Researcher: How does a nanobody grip a site made of exposed strand backbone, small hydrophobic side chains and flexible lysines? The site is on a bacterial 2Fe-2S iron-sulfur cluster binding domain-containing protein.

The target sequence is: MALVLLKDDQISVKASVGTTMRKVAQATGASMEFGCRVGDCATCVATVERGMEYLSPLTEKERKAMSLIENADEKMRLMCQCSVISEEGEIEISYIHSC

The starting nanobody is: EVQLVESGGGLVQPGGSLTLSCAASGFPVSYALMAWYRQAPGKKRELVAGIDDEGLEAYADSVKGRFTISRDNAKNSVYLQMNSLRAEDTAVYYCAADDDPDDHHFLRLKYWGQGTLVTVSS

Co-folded model of the target and the binder:
């Protein structure tokens, strides 16, 4: 299983291939928000500090949604679009709450 | 009727190991979110480890690599293997569960056991 480190909540999660980041946050009660103020997915943005290679690759849908985020960098992903794709490795996630 | 009964607590020296057990009745542990919490005197109750119906395991960073949660569906039980124990692990340990398949949330568990005391001291 891959290890997901939720830095802002100080919780580590062992997750198998196919586990979505939404499930990880939901099951742990992490402070990560899903959904957005107007119904798009921009509020689930988080920074993958390390372990990006263990997450599902960006799709065209995610790239389009990411284009709506000002000053997004290469480490940022929409957590609702991410799932674990490796049976090993560590994925370190940090995130910001916003209204 | 849902019941959670903890056992296995005791006095242990630093660096030692203990295994806590939680026997559940009234629901299958395979269907539930199961967790271990602990509370030291004067402190808030905190999540130690959890396991959900799909085998997702969560650990507080303070116990990561030292504690392992596991489940035995045939015995309808959940275990906490505690290794490399430290004085700071001294607490009452609680088994907790949520059997609602639509609201698996370690921080808002519905059912709680009575607790079992673990004391780590030299």
């Amino acid at each position: 299983m891959a290890l997901v480190l939720l830095k802002d909540d100080q919780i580590s999660v062992k997750a198998s291939v196919g586990t979505t980041m939404r499930k990880v946050a939901q099951a742990t009660g992490a402070s990560m928000e899903f959904g957005c103020r107007v119904g798009d997915c921009a509020t689930c943005v988080a920074t993958v500090e390390r372990g990006m290679e263990y997450l599902s690759p960006l799709t065209e849908k995610e790239r389009k949604a990411m284009s709506l985020i000002e000053n997004a960098d290469e480490k940022m992903r929409l957590m609702c679009q991410c799932s674990v794709i490796s049976e090993e490795g560590e994925i370190e996630i940090s995130y910001i709450h916003s209204c | 009727e849902v019941q959670l009964v903890e056992s296995g607590g005791g006095l242990v020296q630093p660096g030692g190991s203990l295994t806590l057990s939680c026997a559940a009745s009234g629901f299958p542990v395979s269907y539930a979110l199961m967790a271990w919490y602990r509370q030291a005197p004067g402190k808030k109750r905190e999540l130690v480890a959890g396991i959900d119906d799909e085998g997702l395991e969560a650990y507080a960073d303070s116990v990561k690599g030292r504690f392992t949660i596991s489940r035995d569906n045939a015995k309808n039980s959940v275990y906490l293997q505690m290794n490399s124990l430290r004085a700071e692990d001294t607490a009452v340990y609680y088994c907790a569960a949520d059997d609602d398949p639509d609201d698996h949330h370690f921080l808002r568990l519905k059912y709680w056991g009575q607790g079992t005391l673990v004391t780590v001291s030299s």

Modeller: Every structure and outcome here is a computational estimate, and none has been measured. Numbering runs sequentially along each chain, not by an antibody scheme.

The binder lies along a target strand: E57 and Y59 in CDR2 and D61 in the framework form backbone hydrogen bonds with target K14, S12 and Q10, respectively. Binder D52 and E54 form salt bridges with K23 on a target helix, while binder L56 sits against target V13 and V24. From CDR3, F106 makes a backbone hydrogen bond with target A27. This design is our first incumbent.

Researcher: What does L107F do in CDR3?

Modeller: Predicted affinity is about the same, so the incumbent stays. Leucine rests against target G29, whereas phenylalanine meets neighbouring T28. The larger hydrophobic group seems to trade one small contact for another.

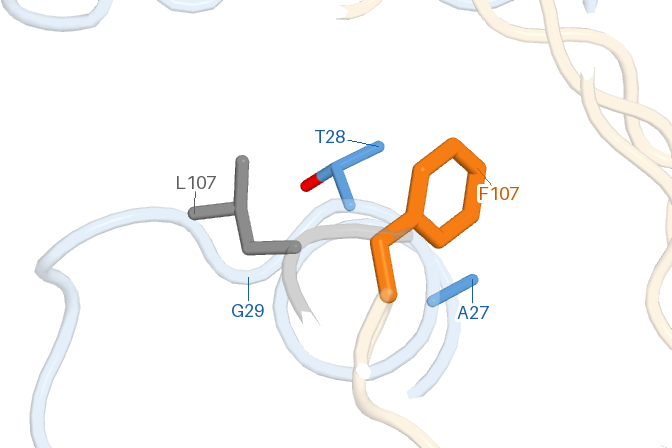
L107F is shown near target A27, T28 and G29, with the old side chain gray, the new one orange and target residues blue. Dashes in these pictures mark polar contacts in a single prediction; a bond that most other predictions lack is treated as absent in the text.

Researcher: And L56Y, in CDR2?

Modeller: That design is far inferior by the score. Leucine fits against target V13 and V24, between strand and helix, but the tyrosine design cannot be placed reliably. A long ring with a polar tip probably suits that hydrophobic space poorly.

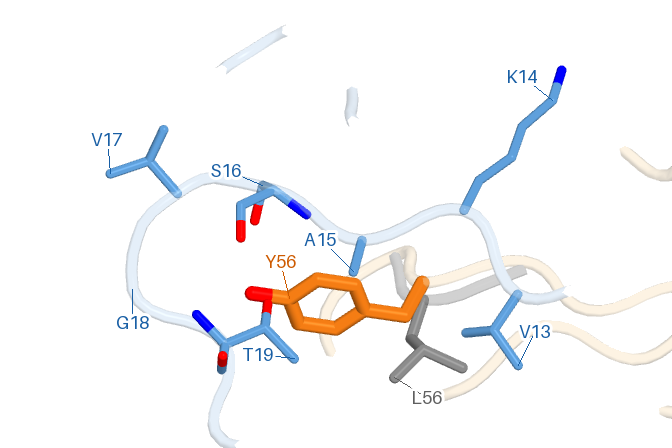
L56Y is laid onto the earlier design's pose, beside the target stretch from V13 to T19.

Researcher: What about L56I, which keeps the size?

Modeller: It is roughly level by the score, and leucine stays. Isoleucine contacts target T19 and K23 instead of V13 and V24. Binder K64 also loses its contact with target S12, and binder F106 its backbone bond to target A27, so a similar outcome conceals a shifted interface.

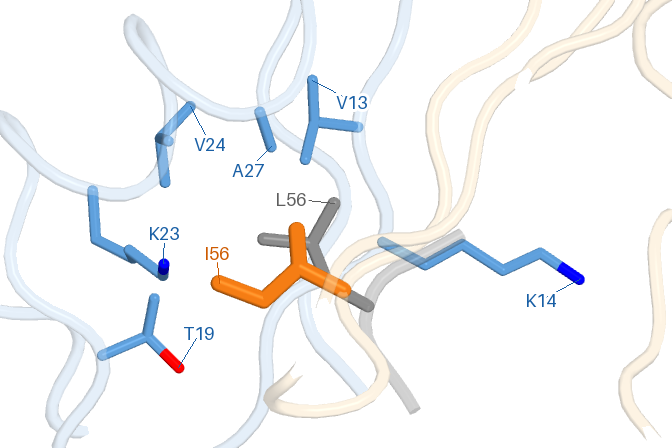
L56I is shown among target V13, T19, K23 and V24.

Researcher: How does Y59H fare, further along CDR2?

Modeller: It is predicted to diminish binding. Tyrosine pairs its backbone with target S12 and lies against target K14, while histidine leaves the binding arrangement uncertain. The smaller, more polar ring may cover lysine's hydrocarbon stem less well.

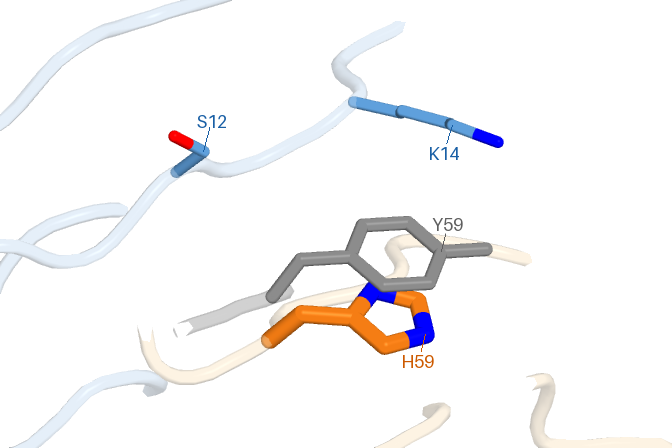
Y59H is shown with target S12 and K14.

Researcher: And A58S, next door?

Modeller: Predicted affinity is lower. Alanine only grazes target I11, S12, V13 and T28, and the serine design has no dependable placement. I infer that a hydroxyl is awkward here, perhaps because it sheds water without finding a hydrogen-bond partner.

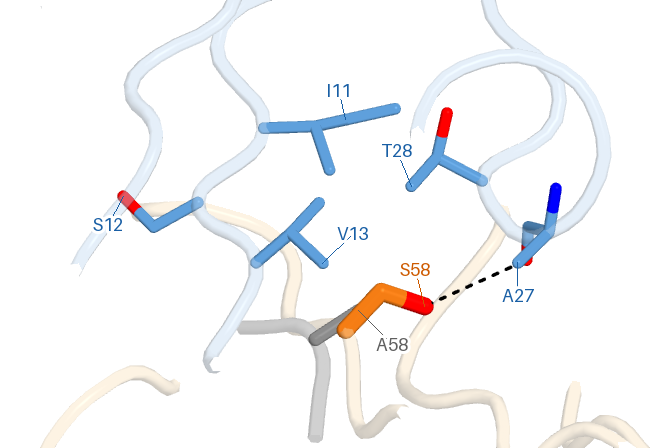
A58S appears beside target I11, S12, V13, A27 and T28.

Researcher: What happens with D103N in CDR3?

Modeller: It is predicted to boost binding, and this design becomes the incumbent. Neither aspartate nor asparagine touches the target consistently, so direct contacts do not explain the gain. Removing a negative charge might alter the loop's preferred shape or its electrostatics.

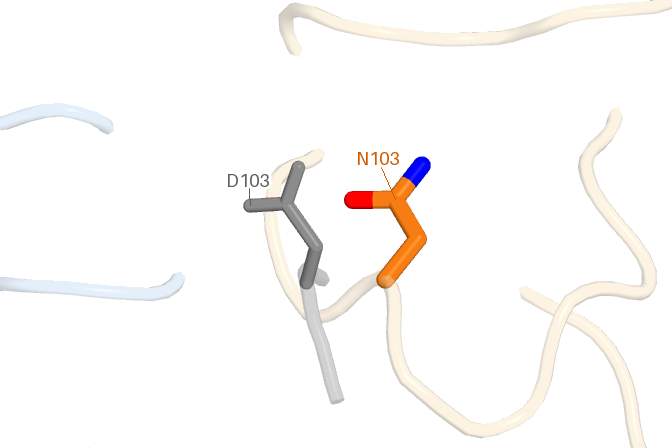
D103N is shown, with no target residue close enough to draw.

Researcher: With N103 carried forward, what does E57D do in CDR2?

Modeller: Predicted affinity is much lower. Glutamate lies against target K14 and pairs with its backbone, whereas aspartate gives no trustworthy arrangement. The charge is unchanged, which suggests that glutamate's extra reach, or its greater ease in a strand, matters.

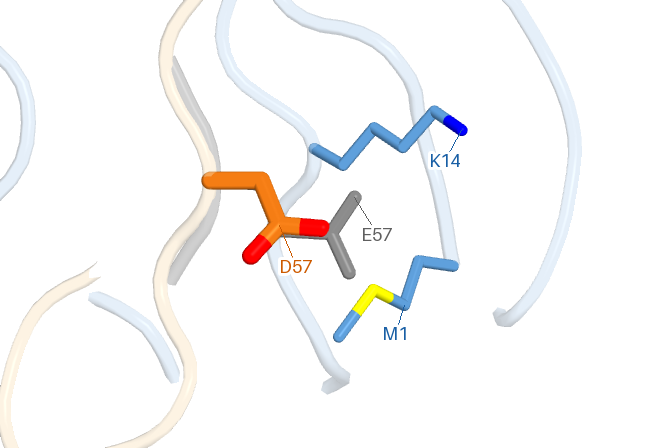
E57D is shown with target M1 and K14.

Researcher: And the opposite exchange in that loop, D53E?

Modeller: The design is about equal to the incumbent by the score and is not kept. Neither acid holds a persistent contact with the target, so the extra length apparently has nothing to act on.

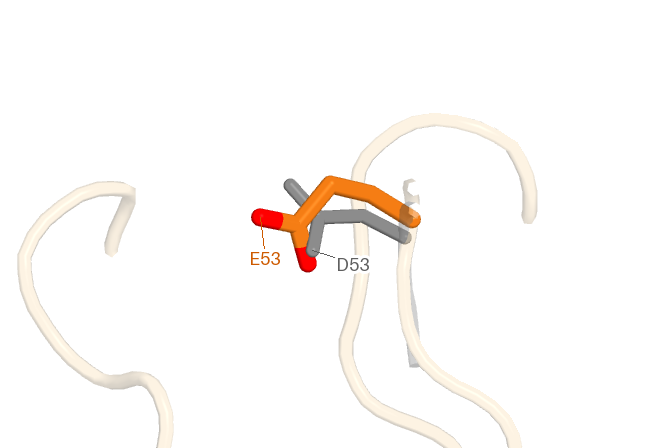
D53E is shown, with no target residue within drawing range.

Researcher: How does L56Y behave on this incumbent?

Modeller: It is predicted to diminish binding sharply. Leucine now nestles against target V13 and K23, and tyrosine again leaves the complex unresolved. The same outcome in both backgrounds supports the idea that the ring does not fit.

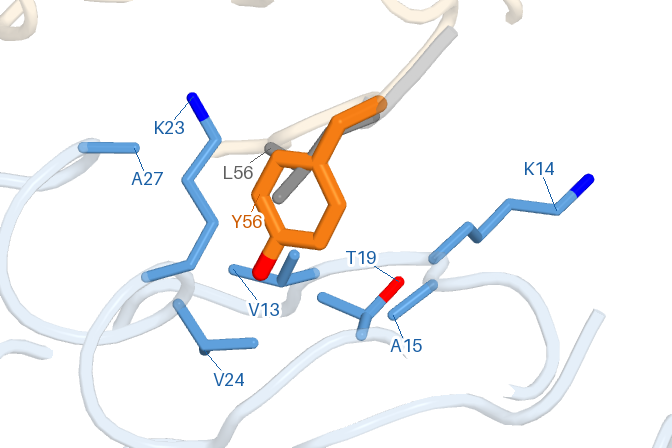
L56Y is overlaid on the earlier design's pose, near target V13, K23, V24 and A27.

Researcher: What about G55Q, just before it?

Modeller: Predicted affinity hardly moves, so glycine stays. Both residues only skim target M1 and K14. There seems to be room for a side chain here, but little for it to hold.

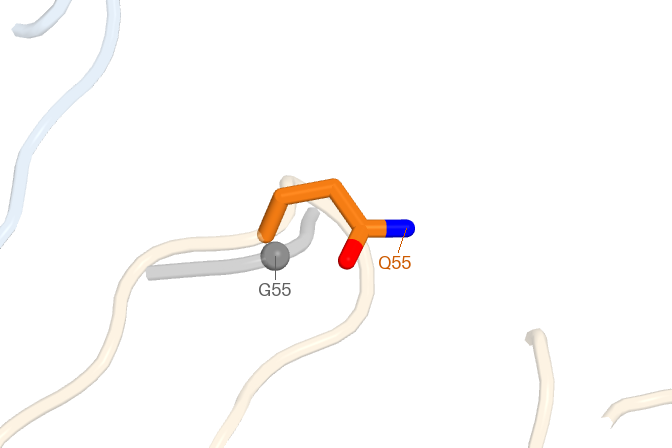
G55Q is shown, with no target residue near enough to include.

Researcher: Back in CDR3, what does H105V do?

Modeller: It roughly ties with the incumbent by the score and is not adopted. In the incumbent, histidine hydrogen-bonds to the backbone of target Q26, while valine merely brushes Q26, A27 and G29. That bond appears dispensable, perhaps because water competes for it.

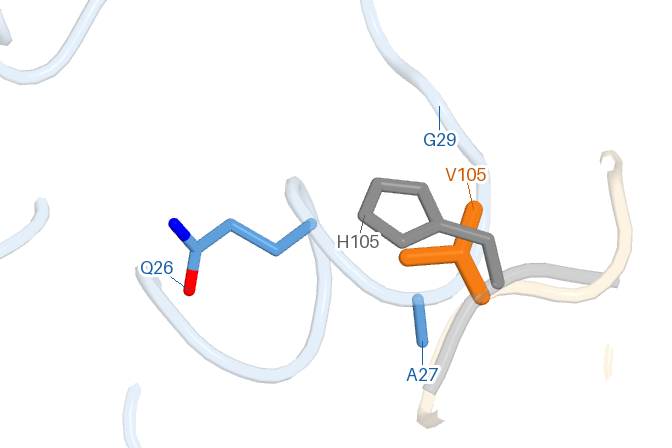
H105V is shown beside target Q26, A27 and G29.

Researcher: And L107I in the same loop?

Modeller: Predicted binding is essentially unchanged, and leucine remains. Isoleucine turns glancing contacts with target T28 and G29 into closer ones, and binder H105 gains contact with target A27. Such small residues may offer too little hydrophobic surface to reward the closer fit.

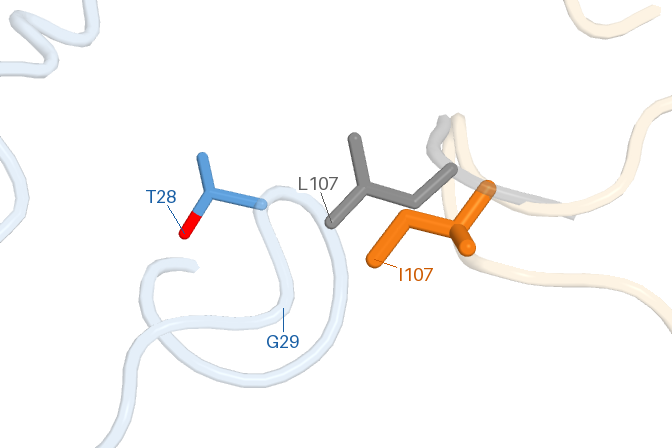
L107I is shown with target T28 and G29.

Researcher: What comes of A58W in CDR2?

Modeller: By the score, it is far inferior. Alanine sits lightly against target I11, S12, V13 and T28, and with tryptophan no reliable complex emerges. Alanine's neighbours pair with the target strand, so a bulky ring could pry the backbones apart. Light contact need not mean spare room.

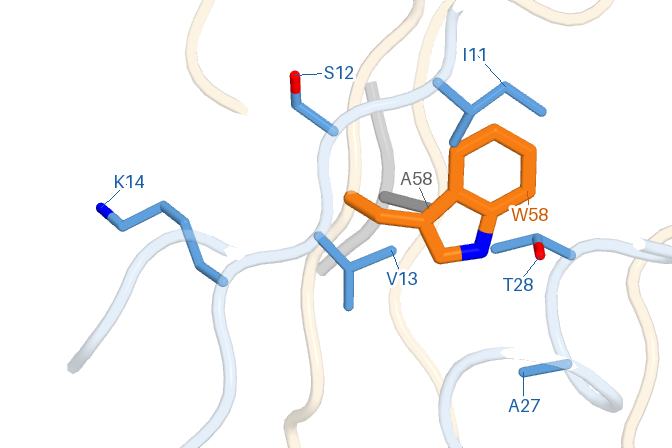
A58W is laid onto the earlier design's pose, near target I11, S12, V13 and T28.

Researcher: How about G55D?

Modeller: Predicted affinity is similar, and the incumbent stands. Like glycine, aspartate makes only faint contact with target M1 and K14, forming no salt bridge to the lysine. Binder D61 loses its hydrogen bond to the backbone of target S12, at no evident net cost.

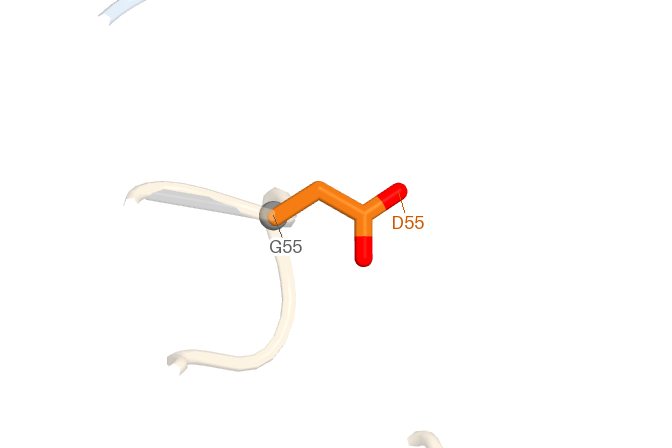
G55D is shown, with the target too distant to draw.

Researcher: What does F106Y do in CDR3?

Modeller: That design is inferior by the score. Tyrosine still leans on target A27, but phenylalanine's backbone bond to that residue is gone, as is binder K64's contact with target S12. Accommodating the hydroxyl may displace the loop, which would explain how a side-chain mutation breaks a backbone bond.

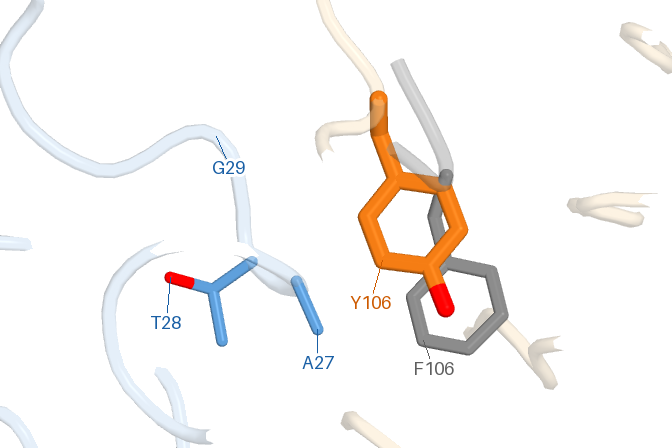
F106Y appears with target A27, T28 and G29.

Researcher: And L56D in CDR2?

Modeller: Predicted affinity is far lower. Leucine's contacts with target V13 and K23 give way to an uncertain placement. An acid near a lysine might look attractive, but this spot probably calls for nonpolar contact with the valine and the lysine's stem, and burying a charge is costly.

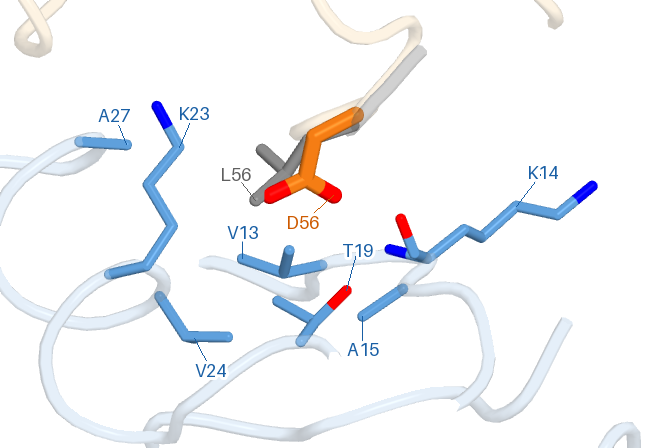
L56D is overlaid on the earlier design's pose, among target V13, T19, K23 and V24.

Researcher: What does L56I do now that N103 is present?

Modeller: Here it is predicted to diminish binding greatly. Isoleucine keeps target K23 but loses V13, while binder L107 gains contact with target G29. Branching close to the backbone may make its fit precarious. However, this mutation also lost V13 in the starting design, where it was neutral, so the contacts do not explain why the backgrounds differ.

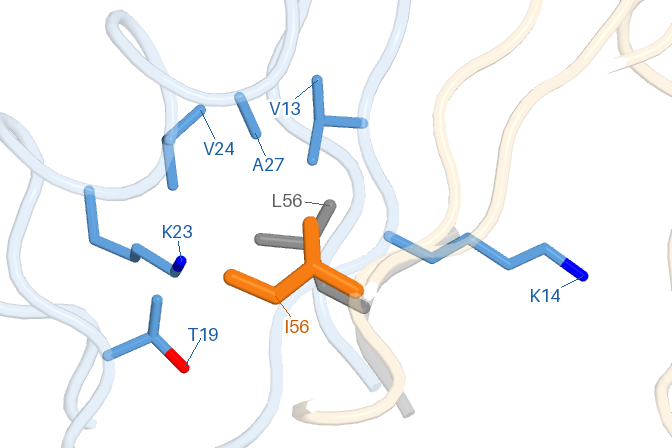
L56I is shown near target V13, K23, V24 and A27.

Researcher: How does H105N fare in CDR3?

Modeller: It is superior by the score and becomes the incumbent. Histidine's bond to the backbone of target Q26 disappears, and asparagine only grazes Q26, A27, T28 and G29. Those contacts do not account for the gain, though a compact polar residue may suit the loop's shape or exposure.

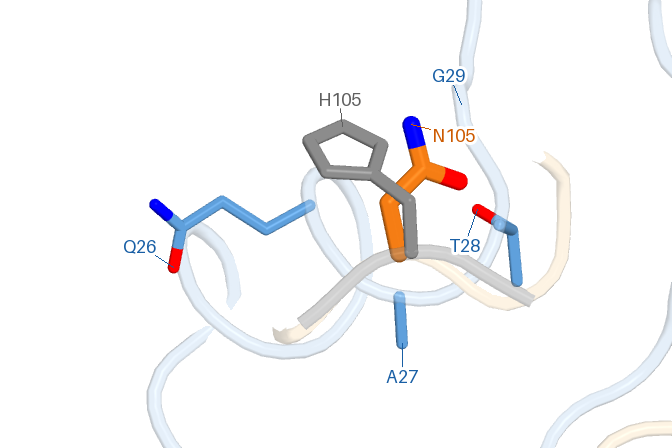
H105N is shown beside target Q26, A27, T28 and G29.

Researcher: And from there, N105M?

Modeller: Predicted affinity is lower, so asparagine stays. Methionine remains loosely near target Q26, A27 and G29 but no longer brushes T28. Since valine was comparable to histidine, hydrophobic character is not necessarily harmful here, and the drop may simply reflect losing asparagine's advantage.

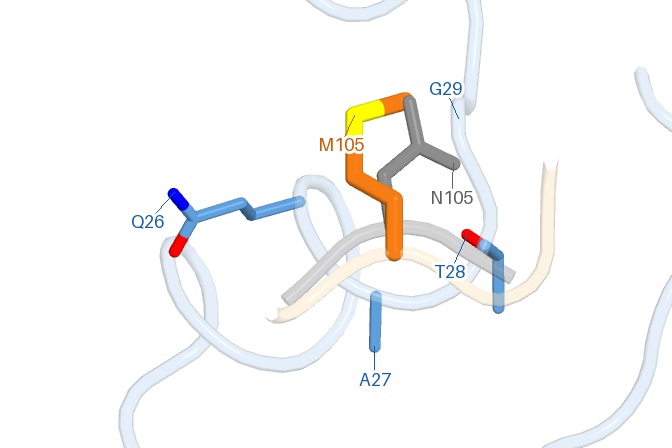
N105M is shown with target Q26, A27, T28 and G29.

Researcher: Which design ranks highest overall?

Modeller: The one carrying D103N/H105N, which is far superior to the start by the score. Its interface is predicted with moderate confidence.

Its sequence is: EVQLVESGGGLVQPGGSLTLSCAASGFPVSYALMAWYRQAPGKKRELVAGIDDEGLEAYADSVKGRFTISRDNAKNSVYLQMNSLRAEDTAVYYCAADDDPDNHNFLRLKYWGQGTLVTVSS

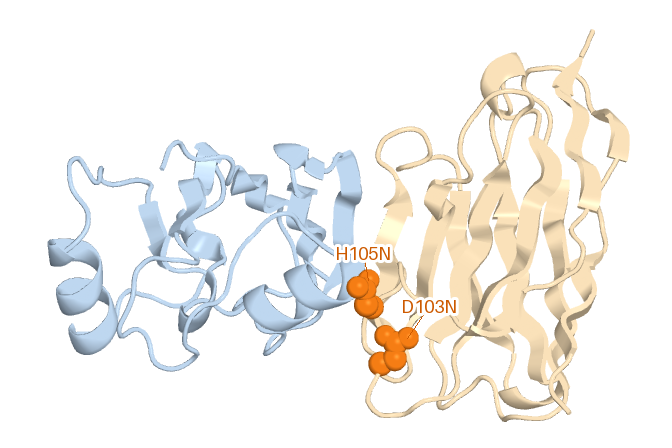
The whole final complex shows the target in pale blue and the binder in pale orange, with the D103N/H105N side chains as orange spheres.

Researcher: What, then, does this target want from a binder?

Modeller: The predictions favor backbone pairing from binder E57, Y59 and D61 to target K14, S12 and Q10, with the acids at binder 52 and 54 meeting target K23. In the top design, the backbones of binder H104 and F106 also bond to target A27, and binder L107 rests on target T28.

Among the binder side chains compared, they favor leucine at 56, the longer acid at 57, a small nonpolar alanine at 58, tyrosine at 59 and phenylalanine at 106. Neutral, polar asparagine is preferred at 103 and 105 despite little or no direct contact, while 53, 55 and 107 tolerate the mutations considered without benefit.

They argue most strongly against bulky rings at 56 or 58, an acid at 56 and a shortened side chain at 57, and even isoleucine at 56 is risky. Added hydroxyls at 58 or 106, histidine at 59 and methionine at 105 are also disfavored. Predicted binding is best when the close CDR2 fit is preserved and the nearby CDR3 positions carry compact amides.